The target is the adipocyte-like fatty acid-binding protein from Mytilus.

Target sequence: MATDEMKSKFEGKWKLYKNDNIDAFFSDVGVNFLVRKMIAAGSPTQTITINDDSVKIDVDAGFRKREDVVKLNVEEDKTTENGEPGKMMATYEDGKIKFVQTPNDPKSTVTTMIREREGEELVLVMIRHKNPEIVAKRWFKRL

Starting minibinder sequence: PSKEELDRQLDGWIAYVMKRAKEGKATNEDLQNFLKWGMENLTDEEQADKVVEKMQEIIEEMRKN

Every structure and binding outcome here is a computed prediction, not a measurement.

## Design 1: A48G

Q: Is the A48G variant predicted to bind better than the starting design, worse, or the same?

A: About the same. Ala48, in the binder's third helix, rests against the target's Phe33 and Lys37. Glycine only grazes these and neighbouring Leu34, and binder Glu45 stops packing against Lys37. The alanine methyl group therefore seems to contribute little. The starting design remains the incumbent, the best so far.

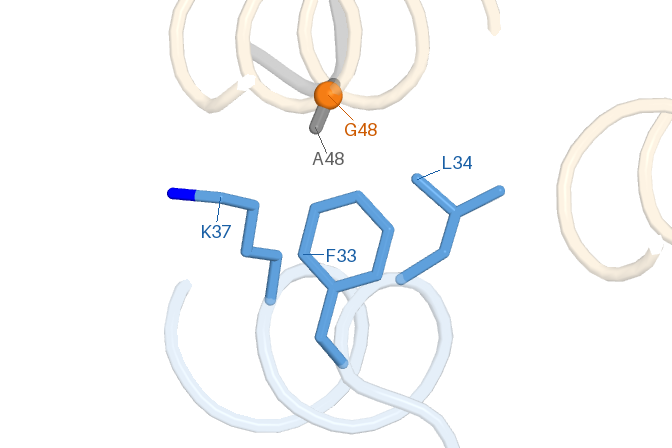
A48G beside target Phe33, Leu34 and Lys37, with the old side chain in gray, the new one in orange and target residues in blue. Throughout, dashed lines are the polar contacts of just the one model drawn; some don't hold up in repeat predictions, and the text doesn't count them.

## Design 2: A48I

Q: If you tried A48I, what predicted outcome would you anticipate?

A: Essentially no change. The larger, branched isoleucine keeps alanine's contacts with target Phe33 and Lys37 and also reaches Leu34. Elsewhere, the backbone of binder Met39 loses its hydrogen bond to target Asn32. The extra hydrophobic contact brings no net gain, and Ala48 stays.

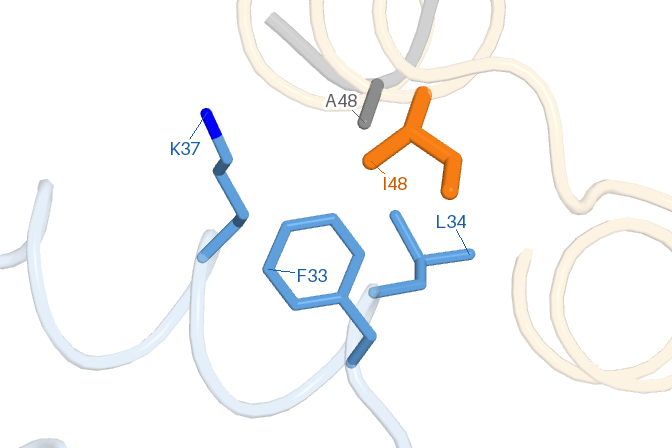
A48I with target Phe33, Leu34 and Lys37.

## Design 3: A48L

Q: What's the computed binding verdict on A48L?

A: Indifferent: no real change. Like isoleucine, leucine lies against target Phe33, Leu34 and Lys37. Binder Met39 picks up contact with Leu34 but loses its backbone hydrogen bond to Asn32, and binder Glu45 no longer packs against Lys37. Position 48 appears to have room for bulk without rewarding it, and the incumbent stands.

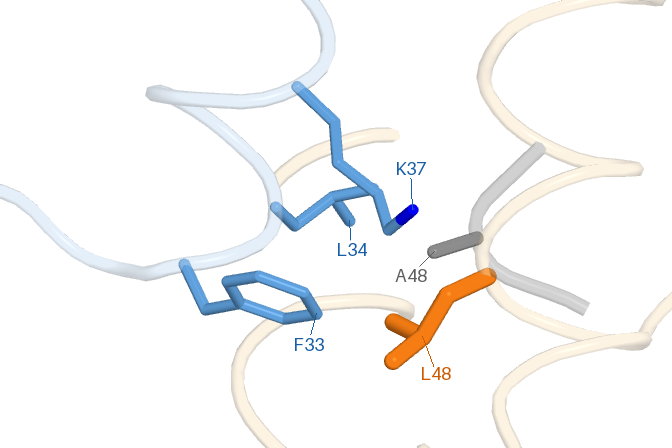
A48L with target Phe33, Leu34 and Lys37.

## Design 4: D44E

Q: How would you rate D44E for its predicted effect on binding?

A: Neutral, most likely. Asp44, in the loop between the binder's second and third helices, only brushes target Phe33. Glutamate carries the same charge on a longer arm and does no more, while binder Glu45 loses its packing against target Lys37. The substitution is not kept.

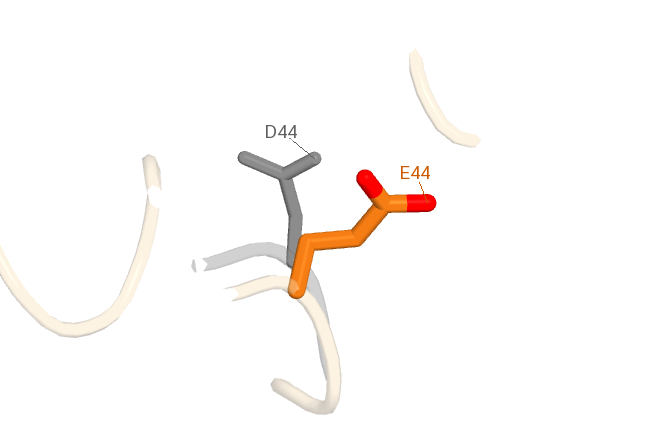
D44E, with no target residue close enough to be drawn.

## Design 5: M39Q

Q: Claim: the M39Q variant is predicted to bind better than the incumbent. Agree or disagree?

A: Disagree; it's about equal. Met39, in the binder's second helix, touches target Asn32 and Val35 and hydrogen-bonds to Asn32 through its own backbone. Glutamine, polar but similar in length, preserves all of this, so methionine's hydrophobic character seems unnecessary here. The incumbent is unchanged.

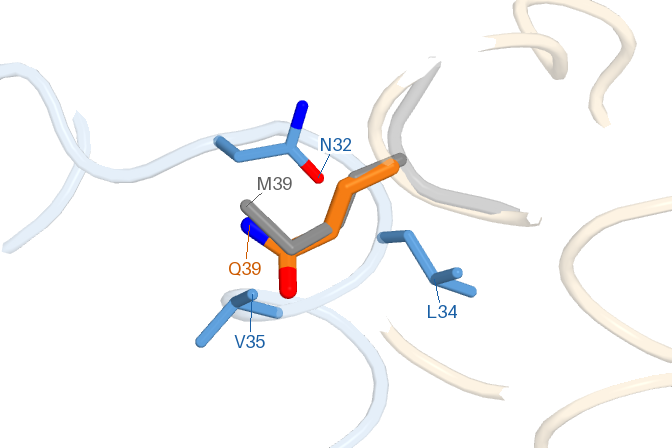
M39Q with target Asn32, Leu34 and Val35.

## Design 6: L42F

Q: Is the L42F variant predicted to bind better than the incumbent, worse, or the same?

A: Worse. Leu42 lies in the binder's loop and makes only glancing contact with target Phe33. Phenylalanine does the same, with no close packing between the rings. The contacts do not explain the decline, and Leu42 is retained.

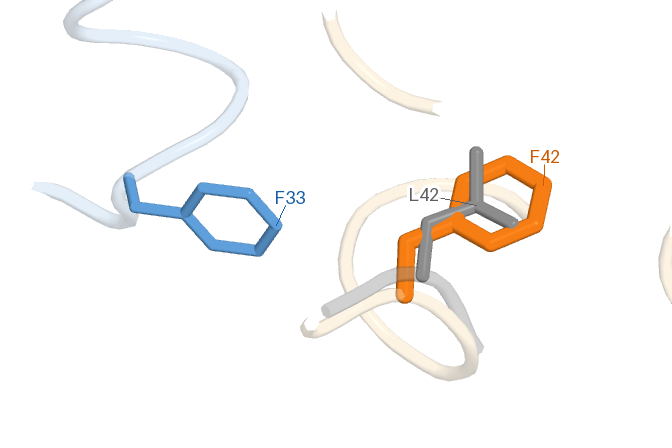
L42F with target Phe33.

## Design 7: R63N

Q: If you tried R63N, what would you expect for predicted binding?

A: Essentially no change. Arg63, near the end of the binder's third helix, just skims target Asp60 and Gly62. Arginine can pair with aspartate, but no salt bridge is modelled here, which may be why little is lost when asparagine makes no consistent contact at all. The incumbent stands.

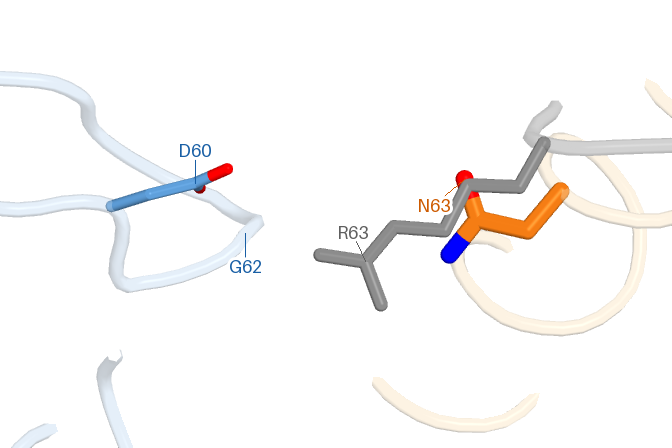
R63N with target Asp60 and Gly62.

## Design 8: N28Q

Q: What's the computed binding verdict on N28Q?

A: Favorable: stronger predicted binding. Asn28, in the binder's second helix, has no lasting contact with the target. Glutamine hydrogen-bonds to the backbone of Gly62, in a target loop, and lies against Lys65 on the adjoining strand. Both side chains end in an amide, so the extra methylene probably supplies the reach needed to use it. N28Q is carried forward as the new incumbent.

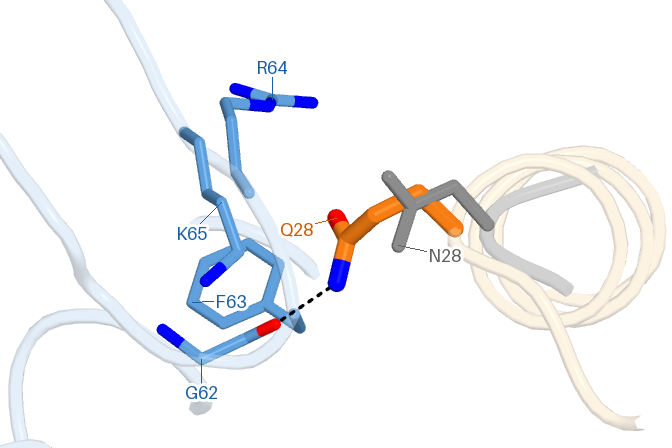
N28Q with target Gly62, Phe63, Arg64 and Lys65.

## Design 9: M39P

Q: How would you rate M39P for its predicted effect on binding?

A: Neutral, most likely. Proline keeps the backbone hydrogen bond to target Asn32 and the contacts with Asn32 and Val35, and adds Leu34. The surrounding packing shifts: binder Phe34 and Leu42 now meet target Leu34 while binder Leu35 leaves it, and binder Met55 moves from target Met38 to Phe63.

Proline often disrupts helices, but may be tolerated here because it falls late in this one. Met39 stays.

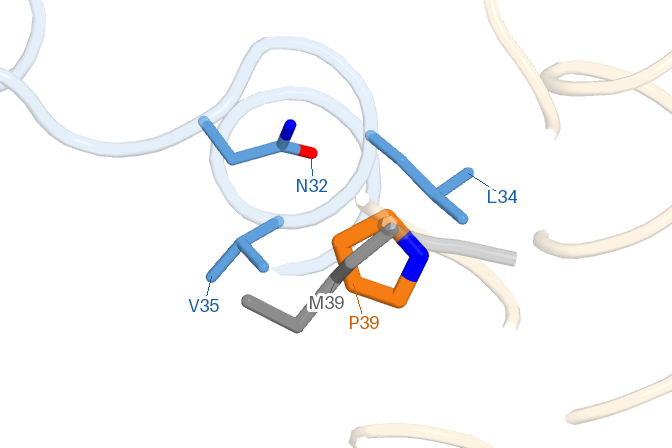
M39P with target Asn32, Leu34 and Val35.

## Design 10: Q56Y

Q: Claim: the Q56Y variant is predicted to bind better than the incumbent. Agree or disagree?

A: Agree, it is predicted to bind better. Gln56, in the binder's third helix, hydrogen-bonds to the backbone of target Ala41. Tyrosine bonds to the backbone of Met38 instead and nestles against Met38, Ala41, Gly42 and Phe63, spanning the target's helix and loop.

Its ring probably covers this largely nonpolar patch while its hydroxyl satisfies a backbone group. The gain comes even though binder Met39 loses its hydrogen bond to target Asn32. The incumbent now carries N28Q and Q56Y.

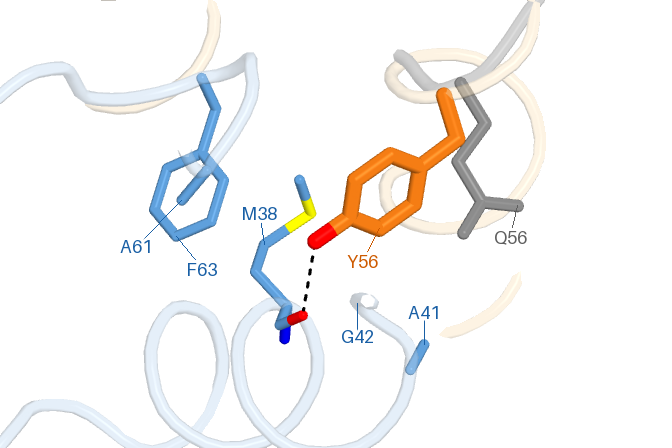
Q56Y with target Met38, Ala41, Gly42, Ala61 and Phe63.

## Design 11: E45H

Q: Is the E45H variant predicted to bind better than the incumbent, worse, or the same?

A: About the same. Glu45, early in the binder's third helix, lies along target Lys37 and forms a salt bridge with it. Histidine still touches Lys37, replaces the salt bridge with a hydrogen bond and adds contact with Phe33. The exchange looks even, suggesting that a negative charge is optional here. Glu45 is retained.

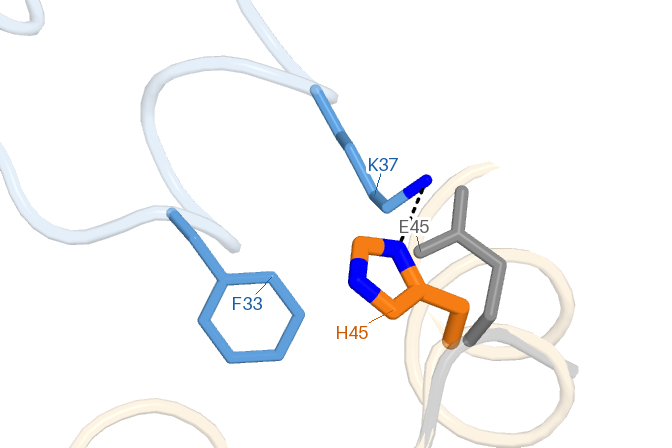
E45H with target Phe33 and Lys37.

## Design 12: D49E

Q: If you tried D49E, what predicted outcome would you anticipate?

A: Essentially no change. Binder Asp49, a helical turn beyond Glu45, also forms a salt bridge with target Lys37. The longer glutamate loses that pairing and hardly touches the lysine. The bridge may be worth little, or Glu45 may be partner enough for Lys37. Asp49 stays.

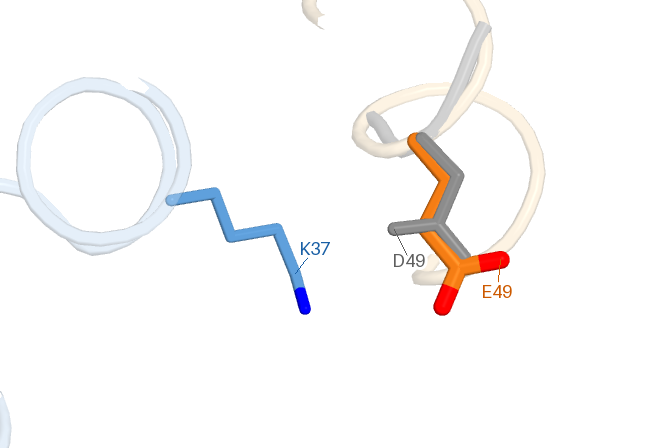
D49E with target Lys37.

## Design 13: L35R

Q: What's the computed binding verdict on L35R?

A: Unfavorable: weaker predicted binding. Leu35, in the binder's second helix, sits against the hydrophobic target residues Leu34 and Phe63. Arginine gives up Leu34, lies against Met38 and Phe63, and hydrogen-bonds to the Phe63 backbone, while binder Gln32 loses its own bond to that backbone.

The new hydrogen bond thus only replaces an existing one, and placing a charge among nonpolar side chains is probably costly. Leu35 is retained.

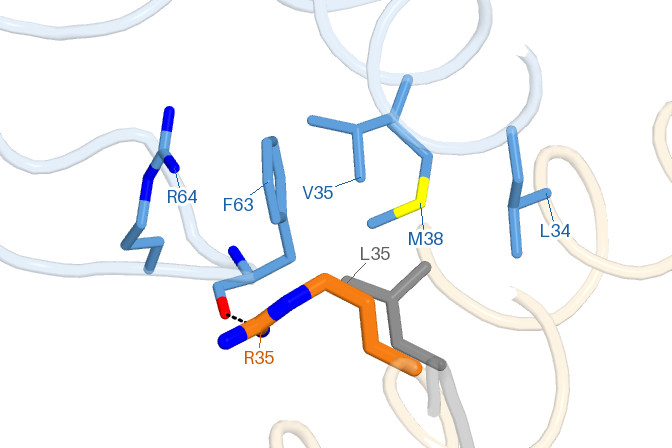
L35R with target Leu34, Val35, Met38, Phe63 and Arg64.

## Design 14: A48Q

Q: How would you rate A48Q for its predicted effect on binding?

A: Neutral, most likely. Glutamine keeps alanine's contacts with target Phe33 and Lys37 and extends to Leu34, which binder Met39 now touches too. With glycine, isoleucine, leucine and glutamine all about level with alanine, neither size nor polarity seems to matter much at this position. The incumbent stands.

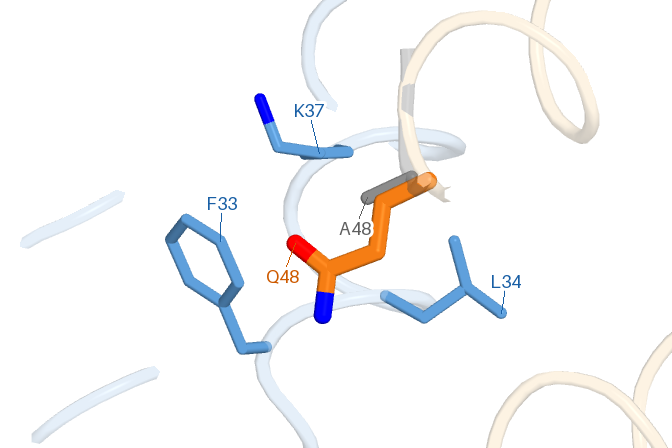
A48Q with target Phe33, Leu34 and Lys37.

## Design 15: V51T

Q: Claim: the V51T variant is predicted to bind better than the incumbent. Agree or disagree?

A: Disagree; it's about equal. Val51, in the binder's third helix, rests on target Leu34. Threonine has nearly the same shape, with a hydroxyl in place of a methyl, which probably lets it keep that contact. Binder Met39 regains its backbone hydrogen bond to target Asn32 without net benefit. Val51 stays.

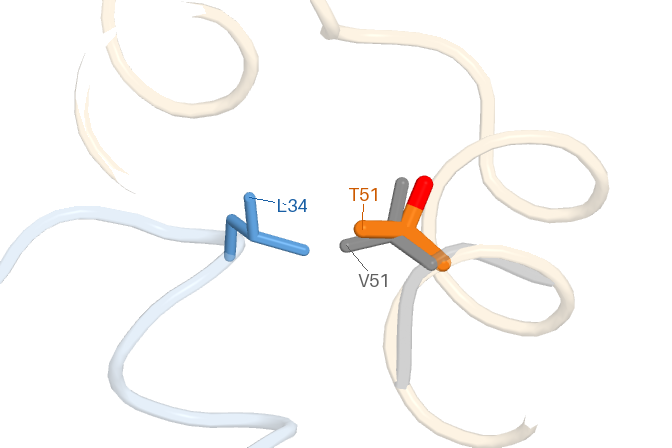
V51T with target Leu34.

## Design 16: I59Y

Q: Is the I59Y variant predicted to bind better than the incumbent, worse, or the same?

A: Worse. Ile59, in the binder's third helix, fits against Gly62 and Phe63 of the target's loop. Tyrosine holds on to Gly62 but loses Phe63 and gains no hydrogen bond. Its long, flat ring seems a poorer fit here than the compact isoleucine, which is retained.

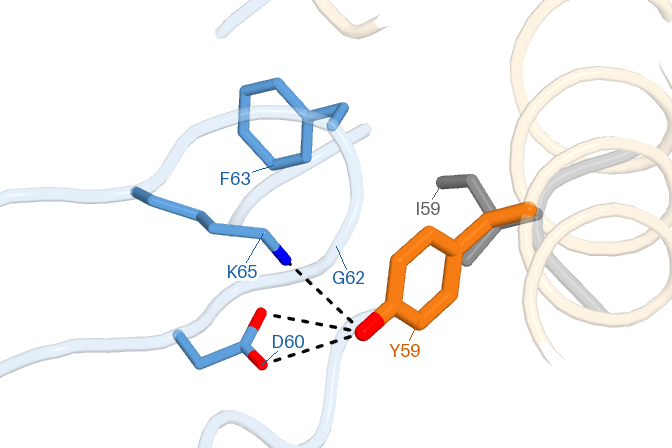
I59Y with target Asp60, Gly62, Phe63 and Lys65.

## Design 17: T43Q

Q: If you tried T43Q, what would you expect for predicted binding?

A: Essentially no change. Thr43, in the binder's loop, only grazes target Phe33, and the longer glutamine does likewise. Exchanging polar side chains at the rim of the interface seems to matter little, and the incumbent stands.

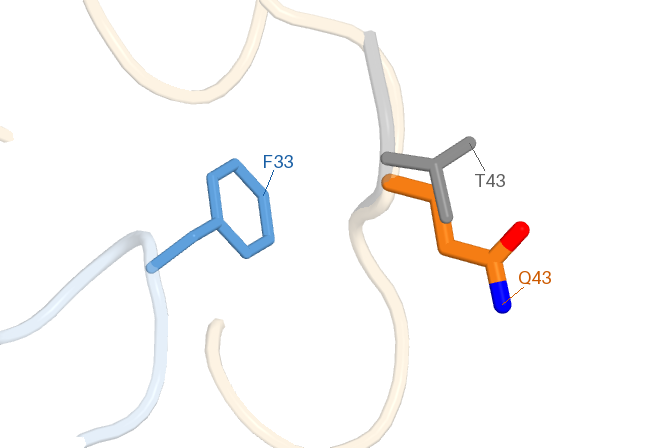
T43Q with target Phe33.

## Design 18: Y56E

Q: What's the computed binding verdict on Y56E?

A: Unfavorable: weaker predicted binding. Glutamate gives up tyrosine's hydrogen bond to the target's Met38 backbone and its packing across Met38, Ala41, Gly42 and Phe63, leaving only a faint touch on Ala41. Binder Met39 recovers its hydrogen bond to target Asn32, but that does not compensate.

A carboxylate cannot donate a hydrogen bond to a backbone carbonyl as glutamine or tyrosine can, and it probably suits this nonpolar patch poorly. Tyr56 stays.

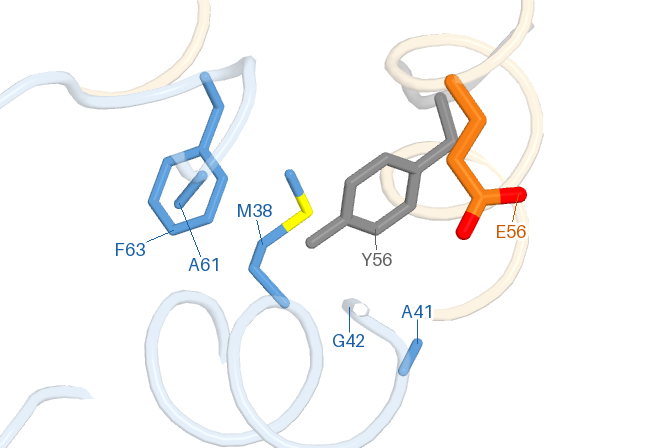
Y56E with target Met38, Ala41, Gly42, Ala61 and Phe63.

## Design 19: V52W

Q: How would you rate V52W for its predicted effect on binding?

A: Harmful, most likely, and by a large margin. Val52, in the middle of the binder's third helix, is tucked against target Lys37 and Met38. Tryptophan keeps only Met38. Elsewhere, binder Gln28 loses contact with target Lys65, binder Gln32 loses its hydrogen bond to the Phe63 backbone, and binder Met55 parts from Met38. Binder Met39 does gain contact with target Leu34.

Such widespread losses suggest that the bulky ring does not fit and shifts the binder out of position. Val52 is retained.

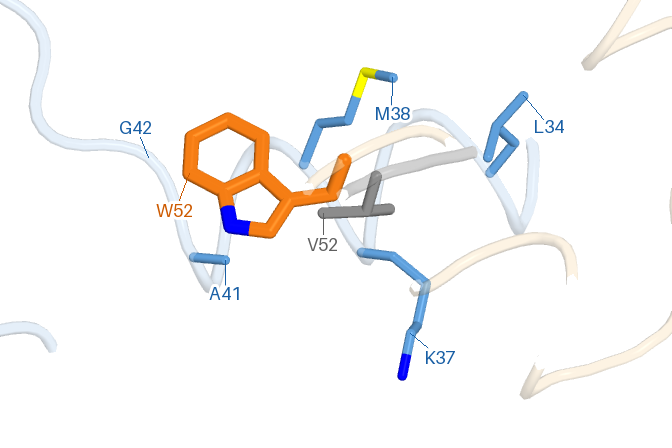
V52W with target Leu34, Lys37, Met38, Ala41 and Gly42.

## What this target wants

The best design overall carries N28Q and Q56Y. It is predicted to bind better than the starting design, and its interface is modelled with confidence.

Final sequence: PSKEELDRQLDGWIAYVMKRAKEGKATQEDLQNFLKWGMENLTDEEQADKVVEKMYEIIEEMRKN

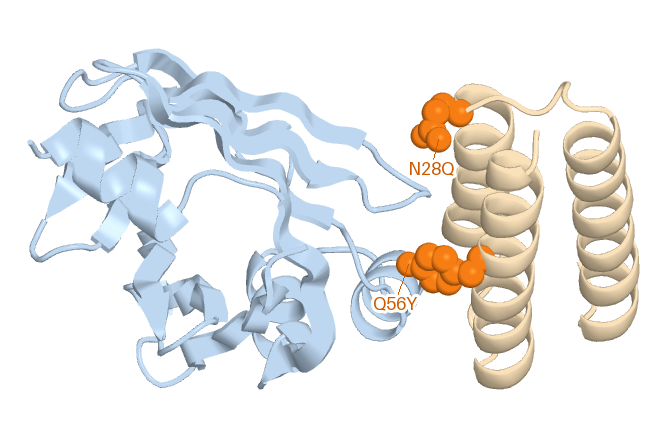
The whole final complex, with the target in pale blue, the binder in pale orange and the side chains that differ from the start as orange spheres.

The predictions favor a binder that covers the nonpolar surface formed by the target's Leu34, Met38 and Phe63 while hydrogen-bonding to the backbone around it. At binder position 28 they favor glutamine, long enough to reach target Gly62, and at 56 tyrosine, which combines broad packing with a hydrogen bond. Binder Gln32 and Met55 are never substituted, but they contact target Phe63 and Met38, respectively, in the final model.

For the packing, the predictions favor modest aliphatic side chains on the binder: leucine at 35, valine at 52 and isoleucine at 59. Binder positions 39, 43, 44, 45, 48, 49, 51 and 63 tolerate the substitutions tried without gaining from them, even where a salt bridge to target Lys37 is lost.

The substitutions to avoid, on these predictions, are those that put a charge into the nonpolar patch, as with arginine at 35 or glutamate at 56, and those that put an aromatic ring at 42, 59 or, above all, 52.